Q: What surface of the target, a GYD domain-containing protein, does this 75-residue minibinder cover?

Target sequence: MLFHVTMTHSVSDCPAYDRQKMLDFIAGADTLPALAADLKVKVHMFVWAAPEHAAYALLEADSLMAVGRYVNAIPLRQDVKVTPVQPVTETIEMVKAMAARR

Starting binder sequence: SADEINDGVLFVRKDGYDIYIRIRKDAPRRDWDRAYREFFQRAAELRATRYSQLANRTTPDGWVERHIRLRNDNQ

Co-folded model of the target and the binder:
Amino acid sequence: MLFHVTMTHSVSDCPAYDRQKMLDFIAGADTLPALAADLKVKVHMFVWAAPEHAAYALLEADSLMAVGRYVNAIPLRQDVKVTPVQPVTETIEMVKAMAARR
Amino acid sequence: SADEINDGVLFVRKDGYDIYIRIRKDAPRRDWDRAYREFFQRAAELRATRYSQLANRTTPDGWVERHIRLRNDNQ
């Protein structure tokens, strides 16, 4: 299953403006690839929009619980929205298959 | 789901929109899955579309402690 994740934080929580927060964030972030492997989370996209204090990810996982465990390990106070998604092509193929059965 | 789980390895307390999790860092997957099932079940009960992670720490003696605040469009 695919999940789109939006992550936002306040300016006061942003590691870009505090050397120690940046070092702590980097150290914690270095553990994320091993955690993703353990949770069987595939990271398709993880991008950062620095001017907006926002990050976006597209994760593939067996459950919402695996996504939550991965995202919540990020060492940052942040607001999170997780949305189950699917490729538009999968929806189109399903509709075509149903129409063909009639 | 119960508002509190306490079995010596996993502690979950649900207090309105706040969820407090304390779990052994080496806890088996079933305990981690149970903690996060309680989290997302509460999110569904409260119609929460978002959440804030307000705390995430590992204690020196091997507990992972997390504070999650559930949020909806009216907060």

A: It covers a target helix carrying L64, M65, G68, R69 and N72, the loop after it, and a strand running from Q78 to K81. The binder's first helix lays W32, Y36 and F40 against the target helix, while its fourth strand pairs with the target strand through the backbones of Y51 and Q53. Binder Y36, Y51, Q53, N56 and R66 all meet at target N72. All structures and changes in binding here are computed predictions, unconfirmed by measurement.

Q: Call the best design so far the parent. Evaluate the binder substitutions F40->L + Q53->F: better binder, worse binder, or equivalent?

A: A worse binder, by prediction. In the parent, F40 rests against target L64, M65 and G68, and Q53 hydrogen-bonds to the backbone of target N72. Leucine offers less surface, and a phenylalanine side chain cannot make that bond. Either could matter, but the variant has no reliable placement to show its contacts.

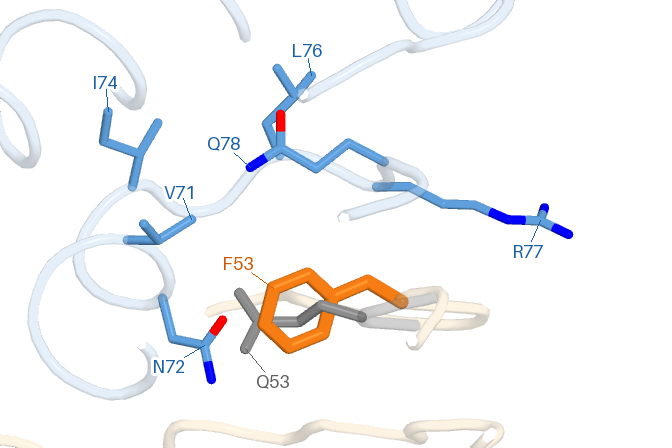
Q53->F, with the old side chain gray, the new one orange, and target residues including N72, L76 and Q78 blue. Dashes in these pictures mark polar contacts in a single prediction; a bond that most other predictions lack is treated as absent in the text.

Q: Is F40->M + T49->I likely to gain or lose affinity?

A: Likely to lose it. Methionine replaces a rigid ring on the target helix with a flexible chain, while T49, on the fourth strand, only grazes target K81 in the parent. Losing the ring is a plausible cost, though the new contacts are uncertain.

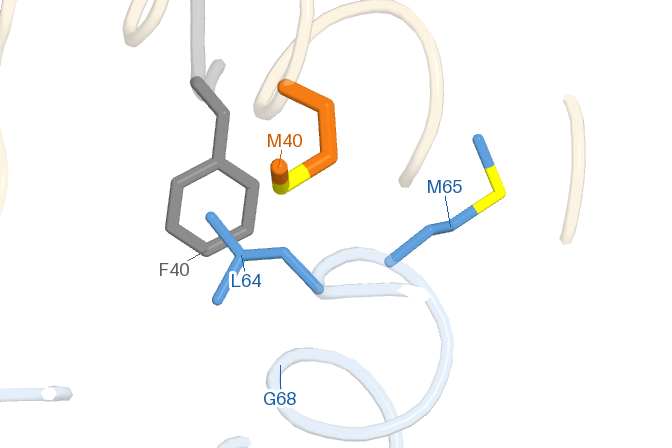
F40->M beside target L64, M65 and G68.

Q: Is Q53->G + N56->D an upgrade over the parent?

A: No, it is a large predicted downgrade. Both original amides hydrogen-bond to the backbone of target N72. Glycine has no side chain and tends to loosen strands, and aspartate cannot donate to a backbone carbonyl. These are chemical inferences, since no dependable bound structure emerges.

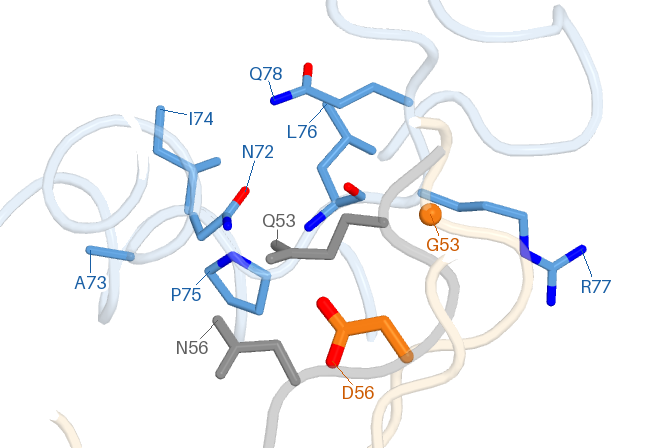
Q53->G + N56->D near the target stretch from N72 to Q78.

Q: Does Y51->S + I68->V make a better, worse or equivalent binder?

A: A far worse one, as modelled. Binder Y51 lies against target N72 and V80 and hydrogen-bonds to N72, bridging helix and strand. Serine is probably too short for that. I68, on the binder's fifth strand, has only marginal contact with N72 to lose. How the variant sits is unresolved.

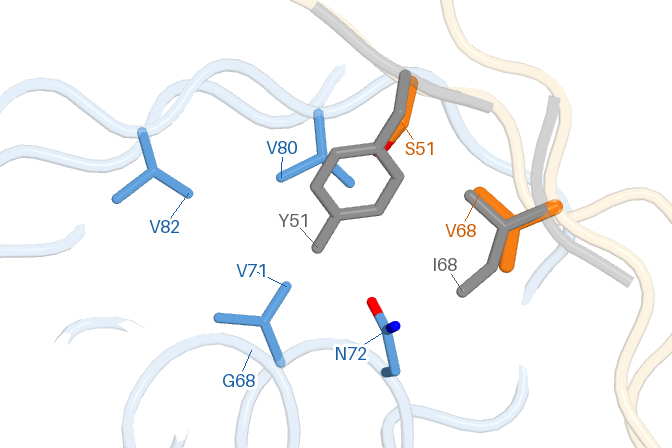
Y51->S + I68->V laid onto the parent's pose, with target V71, N72 and V80.

Q: Would Y36->W + Y51->V be expected to gain or lose affinity?

A: It is expected to lose affinity. Both tyrosines hydrogen-bond to target N72, and Y36 also covers target M65, G68 and R69. Tryptophan changes the ring's size and donor position, while valine lacks both reach and a polar group. The variant cannot be placed with confidence, so neither effect is established.

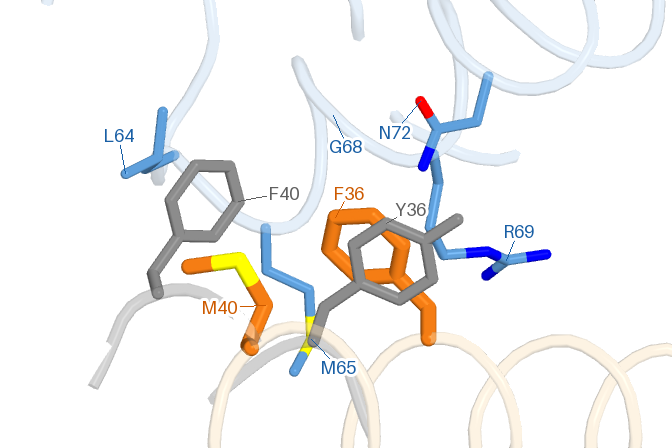
Y36->F + F40->M beside target L64, M65, G68, R69 and N72.

Q: Is Y36->F + F40->M an upgrade?

A: No, it is a predicted downgrade. Phenylalanine drops the hydroxyl that links binder Y36 to target N72, and methionine removes the neighbouring ring from target L64, M65 and G68. With both changed and the bound arrangement uncertain, the cost cannot be assigned to either.

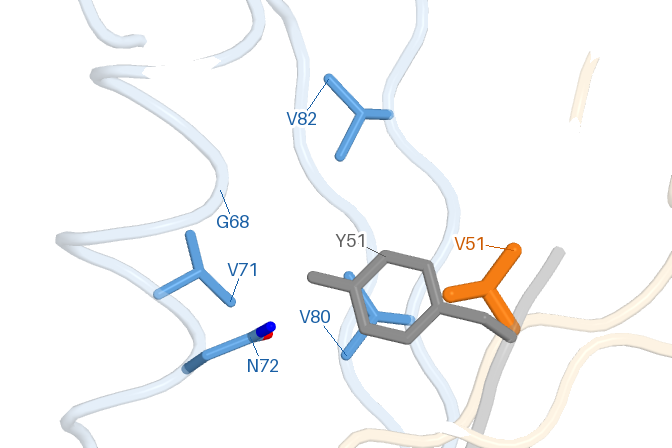
Y51->V laid onto the parent's pose, with target V71, N72 and V80.

Q: Evaluate Y51->R + R71->F: better, worse or equivalent?

A: Far worse in predicted binding. Arginine puts a flexible, charged chain where the tyrosine ring meets target N72 and V80. Binder R71, on the fifth strand, only brushes target D79 beforehand. No trustworthy complex emerges, but another loss involving Y51 suggests that its ring matters.

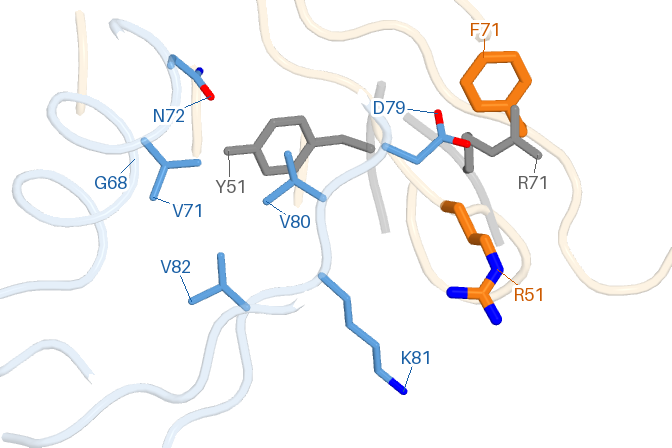
Y51->R + R71->F laid onto the parent's pose, with target N72, D79 and V80.

Q: Is Q53->N + R71->W likely to gain or lose affinity?

A: Likely to lose it. Asparagine keeps the amide of binder Q53 on a shorter stem, which may suit the backbone of target N72 less well. Tryptophan removes a positive charge near target D79. The new contacts are too uncertain to test either idea.

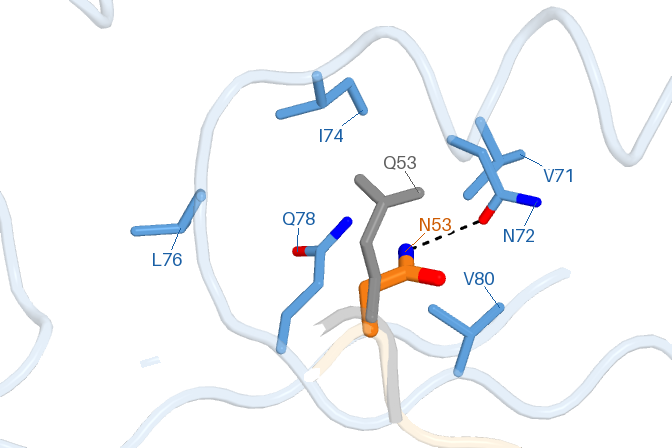
Q53->N among target N72, I74, L76 and Q78.

Q: Is F39->S + R66->N an upgrade?

A: No, it is computed to be a downgrade. Binder R66 leans on target N72 from the fifth strand, whereas helix residue F39 hardly reaches it. Serine might deprive the binder's own fold of support, and asparagine shortens position 66, but the variant has no settled position on the target.

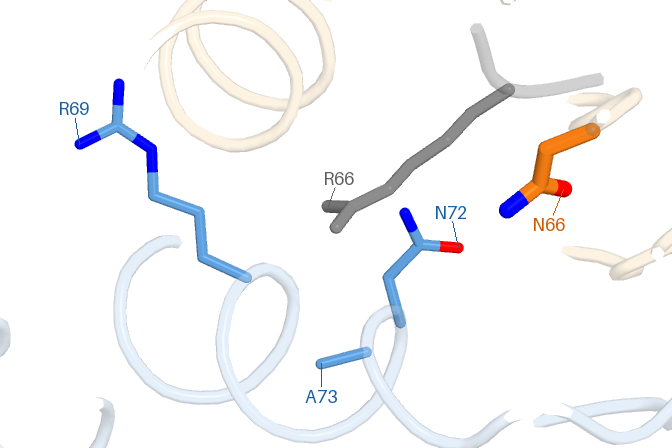
R66->N near target R69, N72 and A73.

Q: Does N56->A + R66->Q make a better, worse or equivalent binder?

A: A far better binder by prediction, and it becomes the parent. A56 gives up the hydrogen bond to the backbone of target N72, and Q66 only skims the residue that arginine pressed against. Elsewhere, binder R29 gains contact with target L39, and binder Q53 gains a hydrogen bond to the backbone of target L76. Less crowding around N72 may let the binder settle differently, though neither substitution can take sole credit.

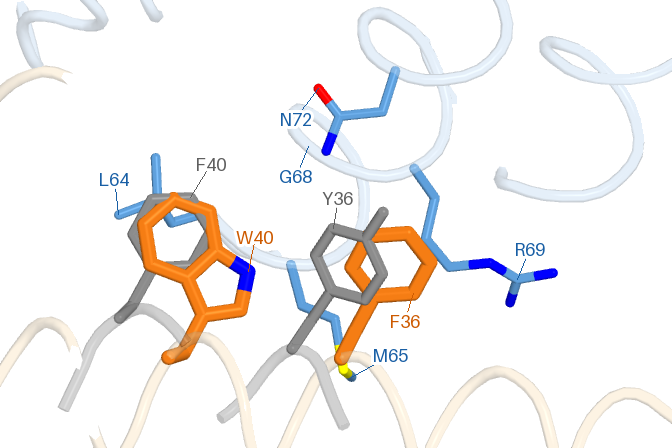
N56->A + R66->Q is preceded here by a view of Y36->F + F40->W beside target L64, M65, G68, R69 and N72.

Q: Compared with the starting design, is Y36->F + F39->Y + F40->W likely to gain or lose affinity?

A: Likely to lose it. Position 36 loses the hydroxyl that bonds to target N72, position 39 gains one at the fringe of the interface, and position 40 brings a larger ring toward target L64, M65 and G68. Crowding is possible, but there is no reliable structure to show it.

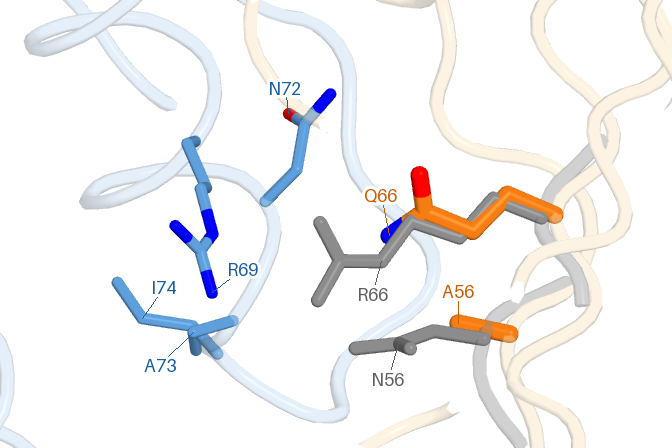
N56->A + R66->Q near target R69, N72, A73 and I74.

Q: With A56 and Q66 carried forward, is D33->N + Q53->D an upgrade?

A: No, it is a large predicted downgrade. The parent's Q53 hydrogen-bonds to the backbones of target N72, I74 and L76, and aspartate would bring a negative charge with no donor toward those carbonyls. Binder D33 only grazes target M65. The variant's placement is uncertain, so the mismatch remains an inference.

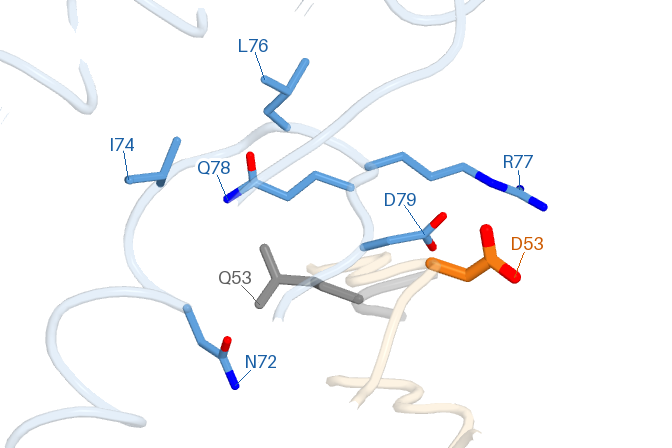
Q53->D laid onto the parent's pose, with target N72, I74, L76 and Q78.

Q: Evaluate A44->Q + Q66->R: better, worse or equivalent?

A: A far worse binder, as modelled. Helix position 44 stays clear of the target, while the restored arginine hydrogen-bonds to the backbone of target N72. Binder R29 and D33 gain salt bridges with target D38 and R69, respectively. However, R29 leaves target L39, binder R37 leaves target M65, and binder Q53 loses its bond to the N72 backbone. The long arginine may shift the binder in a way that new salt bridges do not repay.

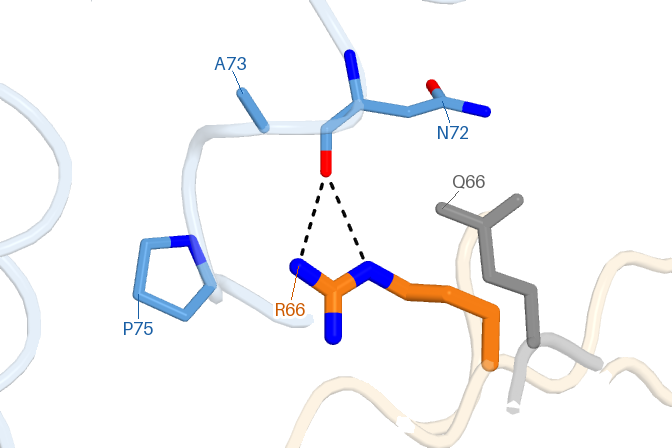
Q66->R beside target N72, A73 and P75.

Q: Is L46->K + Q53->L likely to gain or lose affinity?

A: Likely to gain it, so this becomes the parent. L53 gives up glutamine's hydrogen bonds to the backbones of target N72, I74 and L76, but still rests on N72 and pairs its backbone with target Q78. Helix position 46 has no lasting target contact before or after. The contacts do not explain the gain. Leucine's particular shape may fit here, or lysine may help the binder itself.

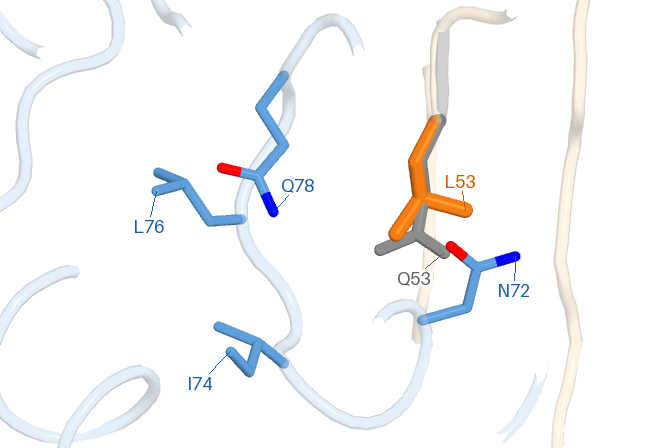
Q53->L among target N72, I74, L76 and Q78.

Q: Is P28->A + Y36->F an upgrade over that parent?

A: No, it is a predicted sideways move, and the parent stays. F36 loses the hydrogen bond to target N72 but lies against M65, G68, R69 and N72, while binder Q66 picks up a hydrogen bond to N72. Loop position 28 remains off the target. The hydroxyl at 36 therefore seems dispensable in this setting.

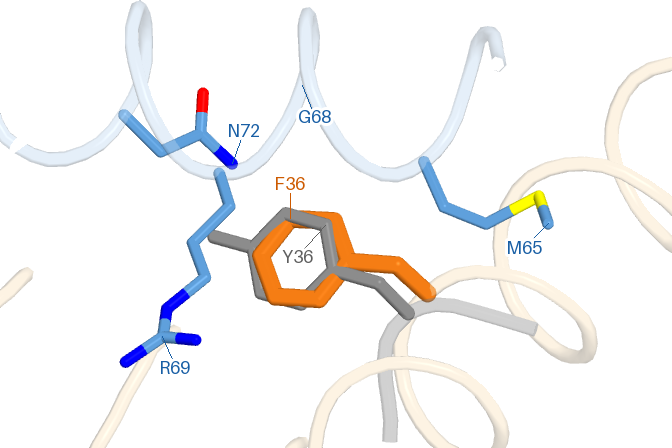
Y36->F against target M65, G68, R69 and N72.

Q: Does D33->I + F39->H make a better, worse or equivalent binder?

A: A far worse one, by prediction. I33 makes fuller contact with target M65 than aspartate does, and H39, like phenylalanine, scarcely meets target N72. Yet binder Y36 loses its hydrogen bond to N72, binder R37 loses M65, and binder R29 leaves target L39 and sits near the like charge of target K40. These wider disruptions apparently outweigh the local gain.

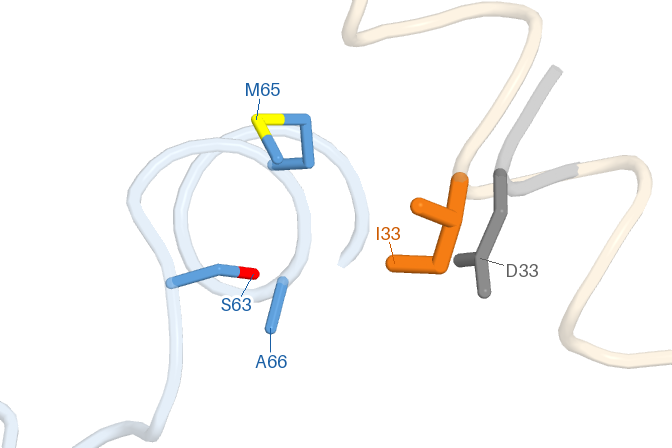
D33->I near target S63, M65 and A66.

Q: Is D33->N + L53->M + I68->V likely to gain or lose affinity?

A: Likely to lose a great deal. Methionine replaces the branched leucine on target N72, and the other substitutions alter light contacts with target M65 and N72. No credible bound arrangement is available to explain the loss, though hydrophobicity at binder position 53 is evidently no guarantee.

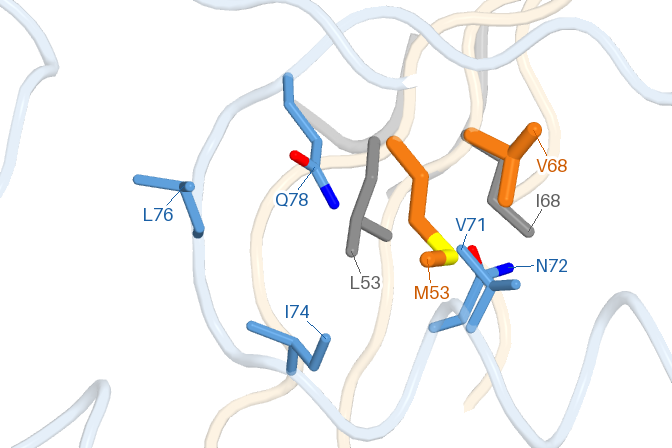
L53->M + I68->V laid onto the parent's pose, with target N72, I74, L76 and Q78.

Q: Is L53->N + Q66->H an upgrade?

A: No, it is a large computed downgrade. N53 keeps the backbone pairing with target Q78 and bonds to the backbone of target N72, but loses leucine's packing. H66 loses the hydrogen bond that Q66 makes to the N72 backbone in this parent. The new bond seems a poor exchange for those contacts.

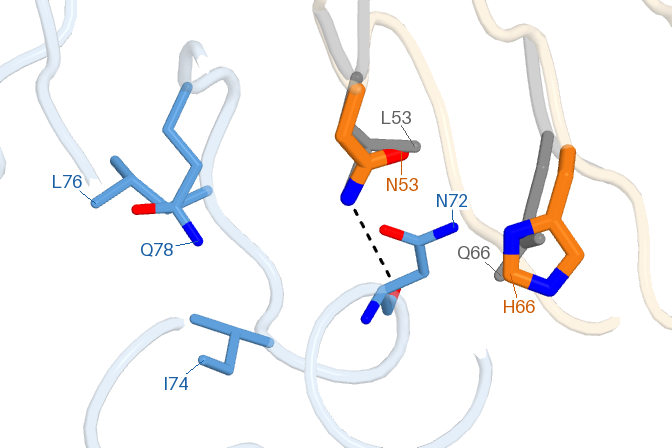
L53->N + Q66->H near target N72, I74, L76 and Q78.

Q: Evaluate Y36->F + F39->M + A44->Q: better, worse or equivalent?

A: A better binder by prediction, and the new parent. F36 again trades its hydrogen bond to target N72 for packing, and binder Q66 gains a bond to N72. M39 remains marginal to the interface, Q44 stays off the target, and binder F40 loses target M65. Since Y36->F also appears in an equivalent variant, M39 or Q44 may help indirectly, but the contacts do not show how.

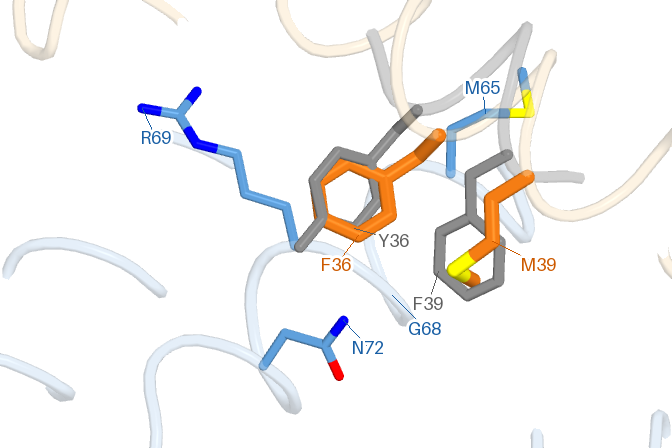
Y36->F + F39->M beside target M65, G68, R69 and N72.

Q: Which design is best overall?

A: That variant, which is predicted to bind far better than the start. It carries Y36->F + F39->M + A44->Q + L46->K + Q53->L + N56->A + R66->Q.

Final binder sequence: SADEINDGVLFVRKDGYDIYIRIRKDAPRRDWDRAFREMFQRAQEKRATRYSLLAARTTPDGWVEQHIRLRNDNQ

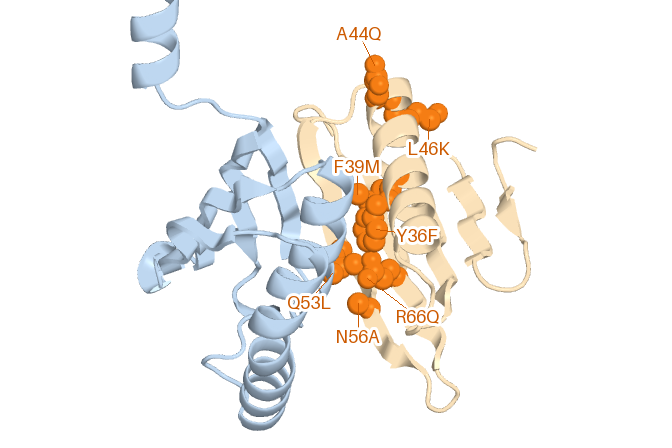
The final complex, with the target pale blue, the binder pale orange, and side chains that differ from the start as orange spheres.

Q: What does this target want from a binder?

A: The predictions favor an aromatic face of W32, F36 and F40 against the target helix, flanked by binder R29 on target L39 and binder R37 on target M65. They also favor a paired strand, with binder positions 51 and 53 bonding backbone to backbone with target V80 and Q78, and binder R50 and S52 engaging target D79.

Around target N72, the favored binder combination is tyrosine at 51, leucine at 53, a small alanine at 56 and a neutral glutamine at 66. The predictions disfavor variants that replace Y51 or F40, alter D33, put glycine, aspartate or asparagine at 53, or restore arginine at 66. Because the substitutions come in groups, these preferences are inferences, but they suggest that the fit around N72 matters more than adding hydrogen bonds or salt bridges.